Engineer: The target is a bacterial ABM domain-containing protein, possibly just one domain of it, and the binder is an antibody Fv.

Target sequence: MSQPIYVTAKFRIKTEKLSEANALMQNLITKTLQNEENCISYTYLKNNNVENEFTSFEIWKDADAEANHWTTSHIAEALKQLPEMLETEPEINKWNRI

Starting design: VH: QVQLVESGGGVVQPGRSLRLSCASSGFTISNADMHWVRQPPGKGLEWVAFIEFDGSRKYYSDSVKGRFTISRDNSKNTVYLQMNSLRAEDTALYYCARNPHYSNFGSRRDYWGQGTLVTVSS VL: EIVLTQSPSSLSASVQDRVTITCRASQVILAFLAWFQQKPGKAPKLLIYAADVLHSGVPSRFRGSGSGTDFTLTISSLQPEDFATYYCQQYYSAPHTFGGGTKVDIK

This is the structural model for those sequences.
Amino acid sequence: MSQPIYVTAKFRIKTEKLSEANALMQNLITKTLQNEENCISYTYLKNNNVENEFTSFEIWKDADAEANHWTTSHIAEALKQLPEMLETEPEINKWNRI
Amino acid sequence: QVQLVESGGGVVQPGRSLRLSCASSGFTISNADMHWVRQPPGKGLEWVAFIEFDGSRKYYSDSVKGRFTISRDNSKNTVYLQMNSLRAEDTALYYCARNPHYSNFGSRRDYWGQGTLVTVSS
Amino acid sequence: EIVLTQSPSSLSASVQDRVTITCRASQVILAFLAWFQQKPGKAPKLLIYAADVLHSGVPSRFRGSGSGTDFTLTISSLQPEDFATYYCQQYYSAPHTFGGGTKVDIK
Repeated sequence: MSQPIYVTAKFRIKTEKLSEANALMQNLITKTLQNEENCISYTYLKNNNVENEFTSFEIWKDADAEANHWTTSHIAEALKQLPEMLETEPEINKWNRI
Repeated sequence: QVQLVESGGGVVQPGRSLRLSCASSGFTISNADMHWVRQPPGKGLEWVAFIEFDGSRKYYSDSVKGRFTISRDNSKNTVYLQMNSLRAEDTALYYCARNPHYSNFGSRRDYWGQGTLVTVSS
Repeated sequence: EIVLTQSPSSLSASVQDRVTITCRASQVILAFLAWFQQKPGKAPKLLIYAADVLHSGVPSRFRGSGSGTDFTLTISSLQPEDFATYYCQQYYSAPHTFGGGTKVDIK
């Protein structure tokens, strides 16, 4: 039995792009939850101590659900904009519950 | 300064094995998906294999599946391609690469090595 | 496996010409399509990703368009440094196949 996959993607946004990035992240939350039935949870969190730093917090039914996320139209659209907004290269980690 | 350097190519007979290495300097591969692309002399680009940043998934072209194995050692900042049961049609310049359009959340870094030549002939 | 068919396989053009190269996918790949330029003896260089997003540092005379199965690379005013071979690549699903290439030669 496959277990849920937890994913975090930590990154910093260029300060002049914060409003645009926030709108992009809100749209990704909405589209992912509406259109991907095997997404258990999908959100972005802001670091309270570092103004331009964020992490995704994602829970996927299995590894296939996580892989399919990257072939969706909402991700395709987001990747047209997001690279120019980033200050740092994203740090992506995948986790299993203990 | 960012650099990818392939090594391990050479001339071998059919049925033999080679192991290619791709060493990275100037950036950490631990957050990057990496792939191998080959180009036979005078011909086009052929995708060979892909490995996710954490090694959790590996993908191969049909022409190499079952014979080639991609792997990574993030502590050595290196990706490998183990090539078994080599055939004449595997003769090519082998590039390792990292491209911004992969799952690395849209990184803008487009890095290729200079390639390492593998020649398979009797 | 997703097959990418590039056309033409080669073309001849003059400096300042408008050049159009097409790439057709055997199935829908949304916008997961990249274009590369390669000069003899050099590694490929990314021009465009996501079908129409210009990679940083690439001249604005390069333009990508299309989605789904039909994609186009356009060079609006060909320059001497643009004589090269161009490849499309899909990255919708593995294997991440390349097109056969289009060689752009001086007329």

Where is the site?

Analyst: It spans a helical surface, including target W70, T71, A76 and K80, and a neighboring loop and strand carrying E89, I92 and K94. All structures and binding outcomes here are computed, not measured. Binder residues are marked heavy or light, and numbering is sequential along each chain rather than by an antibody scheme.

Engineer: Call the running best the parent. How does light F32->L + light V53->Y compare with it?

Analyst: This candidate comes out far behind in the prediction. In the parent, light F32 in CDR-L1 rests against target W70, T71 and A76, and light V53 in CDR-L2 against target K80. Leucine gives up a flat ring and tyrosine adds bulk, but the candidate cannot be placed reliably, so neither can be singled out.

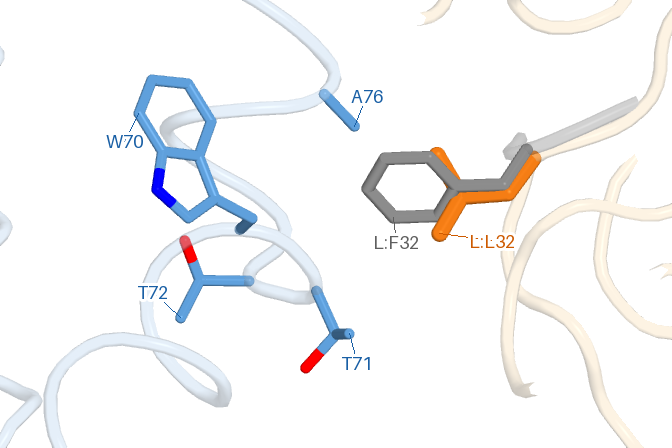
Light F32->L overlaid on the parent's pose near target W70, T71 and A76, with the old side chain gray, the new one orange and target residues blue. Each close-up shows one of several predicted models, with close polar atoms joined by dashes; the text goes by what most predictions agree on, which may be fewer bonds.

Engineer: What about heavy R98->W + heavy S103->A + heavy F105->S, in CDR-H3?

Analyst: They are predicted to diminish binding greatly. In the parent, heavy R98 forms a salt bridge with target E89, heavy F105 nestles among target F11, W70, L82 and P90, and heavy S103 has no lasting contact. The new pose is uncertain, though removing both a charge partner and a hydrophobic ring is plausibly costly.

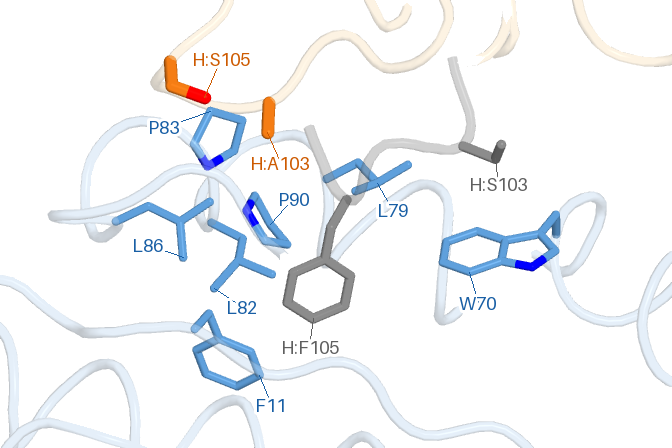
Heavy F105->S and heavy S103->A overlaid on the parent's pose, with target F11, W70, L79, L82 and P90.

Engineer: And heavy N104->S + light A31->S?

Analyst: That pair comes out ahead in the prediction and becomes the parent. Heavy N104 only grazes target P90 and I92, whereas the serine sits against target W70. Light residue 31 brushes target K80 before, and A76 as well afterward. A smaller side chain may help CDR-H3 settle, but either mutation could be responsible.

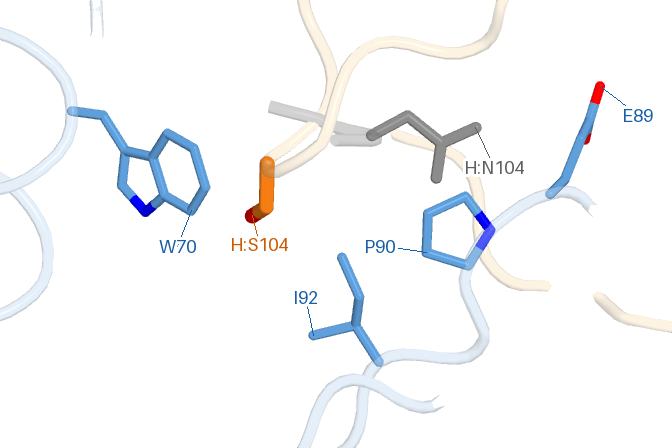
Heavy N104->S with target W70, E89, P90 and I92.

Engineer: What happens with heavy S104->D + heavy R108->E?

Analyst: Predicted binding diminishes sharply, and no dependable pose emerges. In the parent, heavy S104 touches target W70, while heavy R108 lies along target P83 and E84 and hydrogen-bonds to the P83 backbone, despite the positive target K14 nearby. Carboxylates may be unwelcome beside the tryptophan ring or the acidic E84; their effects are not separated.

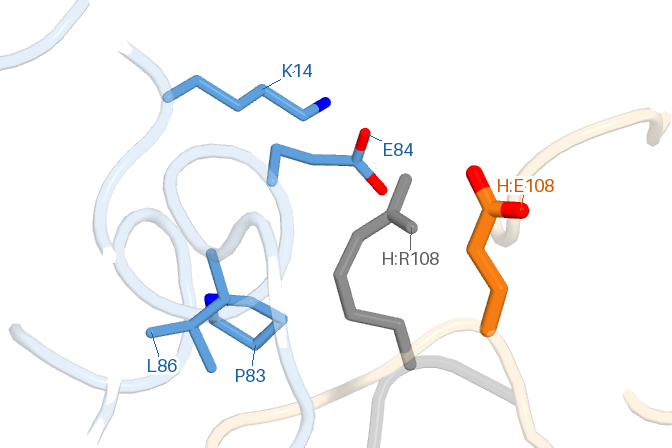
Heavy R108->E overlaid on the parent's pose near target K14, P83 and E84.

Engineer: How does light Y92->R, in CDR-L3, fare?

Analyst: It is predicted to boost binding greatly and is carried forward. The tyrosine simply leans on target T71. Arginine keeps that contact and adds a hydrogen bond to the T71 backbone. Its long, flexible side chain is well suited to reaching a carbonyl oxygen, which probably explains the gain.

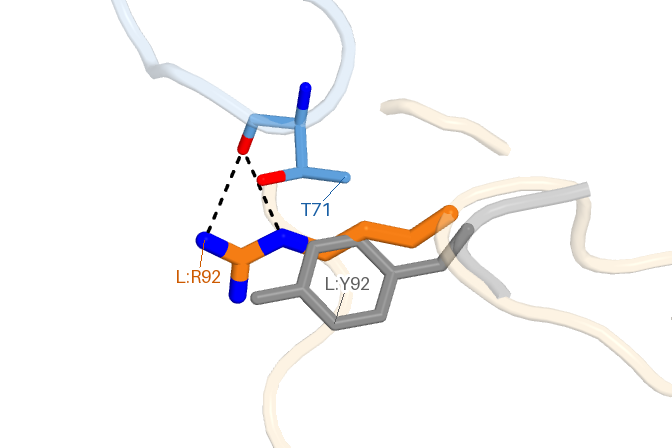
Light Y92->R beside target T71.

Engineer: What does light D52->V do?

Analyst: It puts the candidate far behind in the prediction. The CDR-L2 aspartate forms a salt bridge with target K80; valine still touches the lysine but cannot balance its charge. Heavy Y102 gains contact with target W70, apparently too little to compensate.

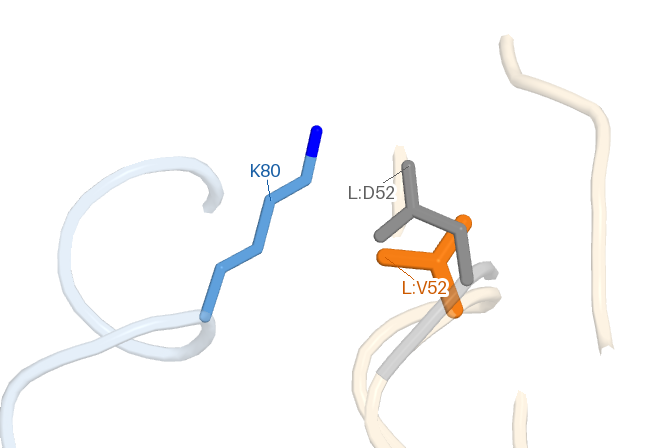
Light D52->V beside target K80.

Engineer: And heavy D54->E + heavy R57->F + light V53->L?

Analyst: Together they greatly diminish predicted binding. In CDR-H2, heavy D54 has a salt bridge with target K94, which the longer glutamate merely touches. Heavy R57 pairs with target E66, hydrogen-bonds to the backbone of target A63 and rests on A67; phenylalanine only lies against A63. Light residue 53 still meets target K80, but light A50 stops packing there. The lost polar interactions are a likely cause, though no mutation is isolated.

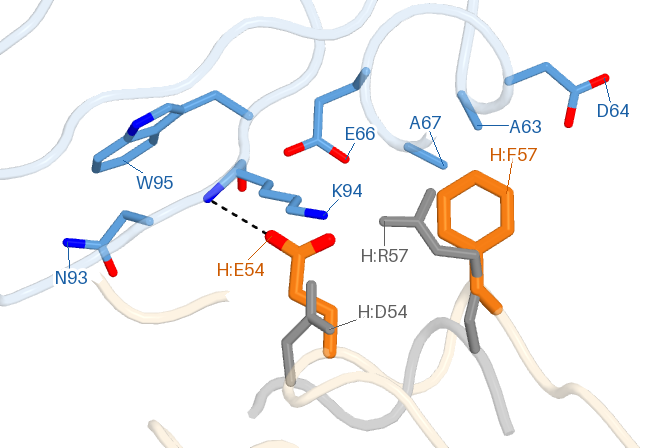
Heavy R57->F and heavy D54->E with target A63, E66, A67 and K94.

Engineer: What comes of heavy R108->G?

Analyst: The prediction is about level, so the parent stays. Glycine gives up contact with target P83 and E84 and only skims target E89, to which heavy S107 loses its hydrogen bond. It also removes a positive charge near target K14. These effects may cancel, or each may matter little.

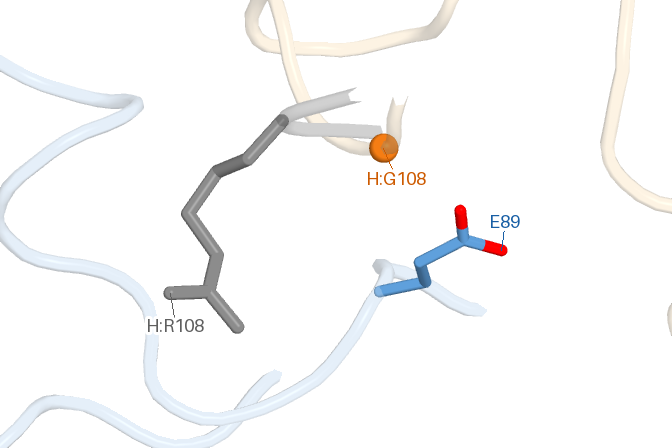
Heavy R108->G near target E89, with the parent overlaid on the candidate's pose.

Engineer: How about light F32->V?

Analyst: This one falls far behind in the prediction. Phenylalanine covers target T71 and A76, while the short, branched valine scarcely reaches A76. Heavy R109 gains packing and a salt bridge with target E89 without rescuing the candidate. Being hydrophobic seems insufficient here; the ring's reach probably matters.

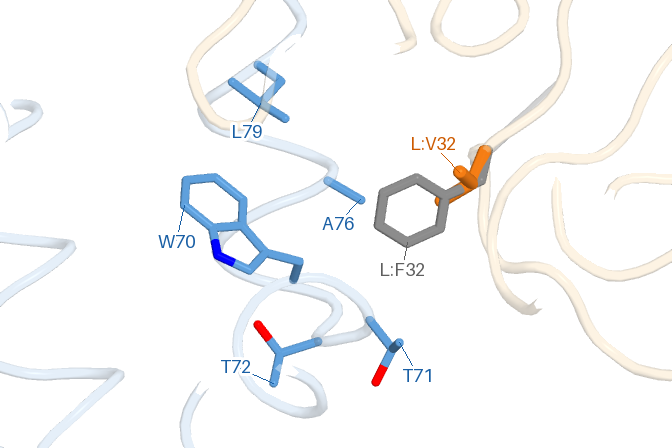
Light F32->V with target W70, T71, A76 and L79.

Engineer: What about heavy N31->I + light F32->L + light R92->Y?

Analyst: The combination is predicted to diminish binding steeply. Heavy residue 31, in CDR-H1, loses its faint contact with target P90, E91 and I92. Light L32 reaches target A76 but not T71, and light Y49 comes away from target P83. Restoring light Y92 removes the hydrogen bond to the target T71 backbone. That undoes an earlier gain and likely contributes, though its share is unknown.

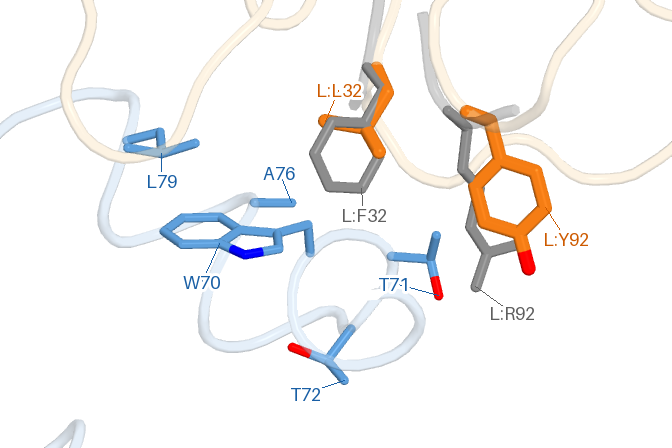
Light F32->L and light R92->Y with target W70, T71 and A76.

Engineer: And heavy S30->K + heavy N99->T + heavy D110->V?

Analyst: These come out ahead in the prediction, giving a new parent. None of these positions holds a steady contact with the target, before or after. Elsewhere, heavy H101 now meets target I92 and heavy Y102 meets target W70, while heavy F105 leaves target P90. CDR-H3 may be rearranging, but direct contacts do not explain the gain or show which mutation matters.

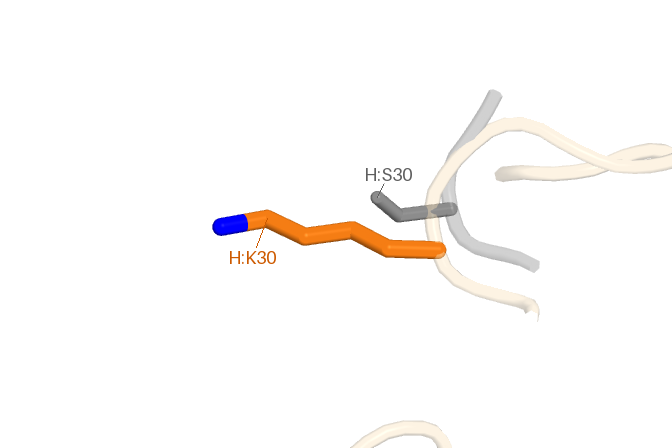
Heavy S30->K, with no target residue near enough to draw.

Engineer: How does heavy R98->A + light F32->L compare?

Analyst: The prediction places it far behind. Alanine removes the salt bridge from heavy R98 to target E89. Light F32 spans target T71, I75 and A76 in this parent, and leucine retains only A76. The backbone of light A50 also loses its hydrogen bond to target K80. Lost charge pairing and thinner packing could both contribute.

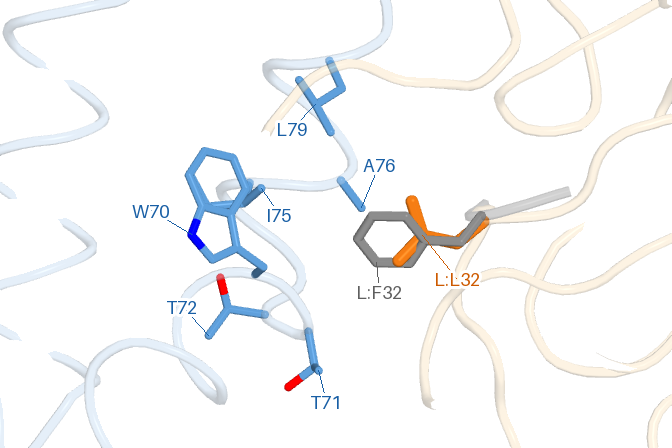
Light F32->L with target T71, I75 and A76.

Engineer: What does heavy R108->S change?

Analyst: Predicted binding is essentially unchanged, and the mutation is not kept. The arginine here just sits near the like-charged target K14, and serine makes no persistent contact. Taken with glycine, this suggests the arginine is dispensable.

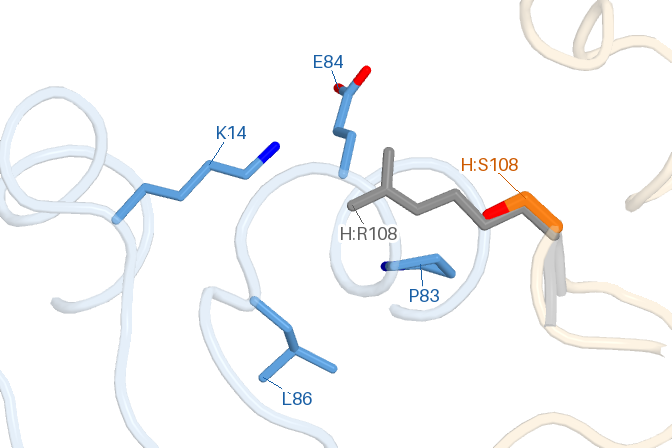
Heavy R108->S with target K14, P83 and E84.

Engineer: And heavy S103->A on its own?

Analyst: It comes out roughly even in the prediction, leaving the parent in place. Serine grazes target L79, and alanine sits more fully against it. A methyl group suits a leucine neighbor, but the benefit appears negligible. This hints that the earlier loss involving this mutation came from its companions, although that parent differs.

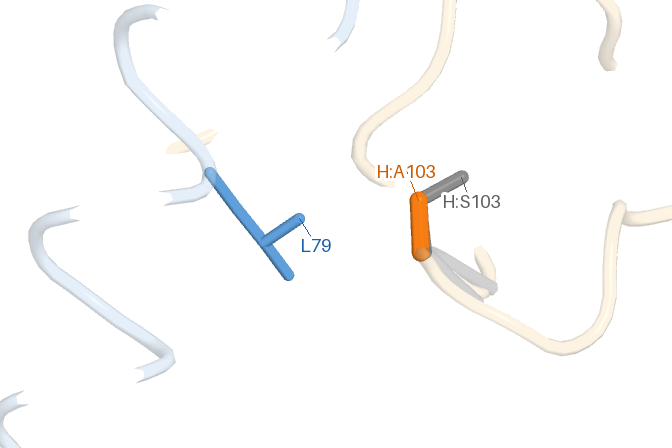
Heavy S103->A beside target L79.

Engineer: What happens with light S31->W?

Analyst: It greatly diminishes predicted binding. Serine lightly touches target A76 and K80, while tryptophan presses against both, so the contacts alone do not explain the loss. Since alanine and serine both appear in parents, the position may have room only for something small.

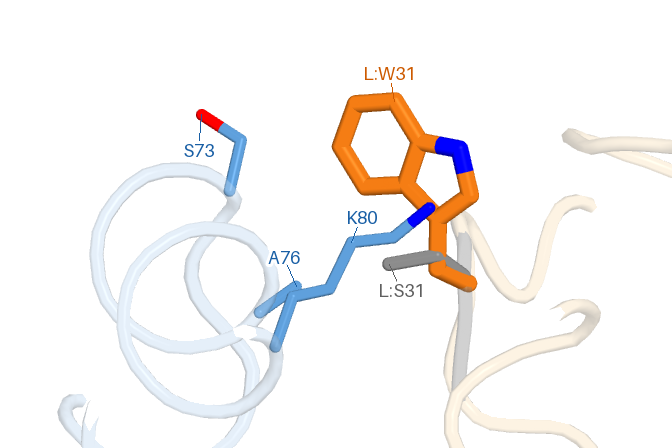
Light S31->W with target S73, A76 and K80.

Engineer: How about heavy R108->E + light L30->K?

Analyst: That candidate lands far behind in the prediction. Heavy E108 removes the like-charge pairing with target K14 but finds no stable partner. Light L30 lies against target S73 and A76; lysine keeps S73 and hydrogen-bonds to it and to the target T71 backbone, yet loses A76. The light A50 backbone bond to target K80 also disappears. With glycine and serine tolerated at heavy 108, the lysine is suspect, perhaps because partly burying a charge is costly. However, both candidates with heavy E108 lose badly, so glutamate may contribute.

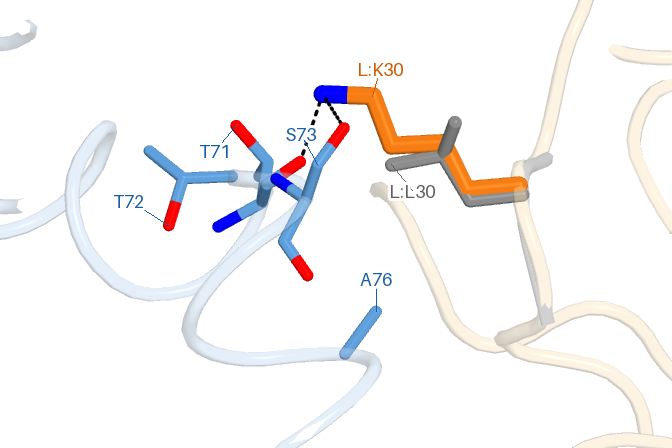
Light L30->K with target T71, S73 and A76.

Engineer: Which design is best overall?

Analyst: The one carrying heavy S30->K + heavy N99->T + heavy N104->S + heavy D110->V + light A31->S + light Y92->R. It comes out far ahead of the start in the prediction, with a confidently modelled interface.

Final design: VH: QVQLVESGGGVVQPGRSLRLSCASSGFTIKNADMHWVRQPPGKGLEWVAFIEFDGSRKYYSDSVKGRFTISRDNSKNTVYLQMNSLRAEDTALYYCARTPHYSSFGSRRVYWGQGTLVTVSS VL: EIVLTQSPSSLSASVQDRVTITCRASQVILSFLAWFQQKPGKAPKLLIYAADVLHSGVPSRFRGSGSGTDFTLTISSLQPEDFATYYCQQYRSAPHTFGGGTKVDIK

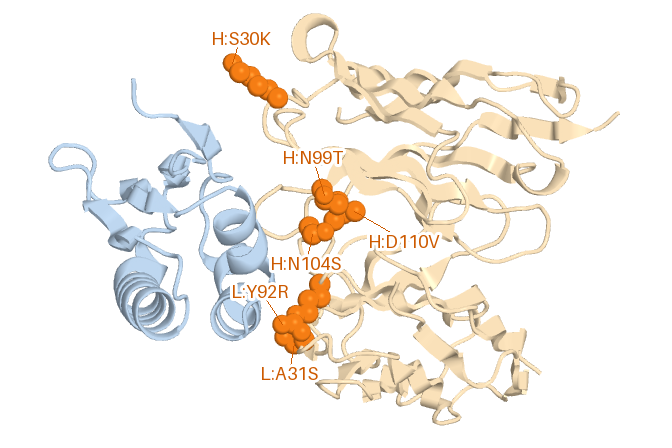
The whole final complex, with the target pale blue, the binder pale orange and side chains that differ from the start as orange spheres.

Engineer: What does this target want from a binder?

Analyst: Along the helical surface, the predictions favor a long hydrogen-bond donor, light R92, for the target T71 backbone; an aromatic ring, light F32, over target T71, I75 and A76; an acid, light D52, for target K80; and a small residue at light 31. Single mutations support each of these.

On evidence from combined mutations only, they also favor hydrophobic light L30 and matched charges on the heavy chain: heavy R98 with target E89, heavy R57 with target E66, and heavy D54 with target K94. In the final model, heavy E52, F53 and S56 also engage that lysine, and heavy Y102 covers the hydrophobic patch of target W70, L79, L82, L86 and P90, much of which heavy F105 occupies at the start. No candidate mutates heavy E52, F53, S56 or Y102.

Heavy 103 tolerates alanine, and heavy 108 glycine or serine. The predictions weigh against breaking the salt bridges, shrinking light F32 or adding bulk at light 31, and, less certainly, against lysine at light 30 or acids at heavy 104 and 108.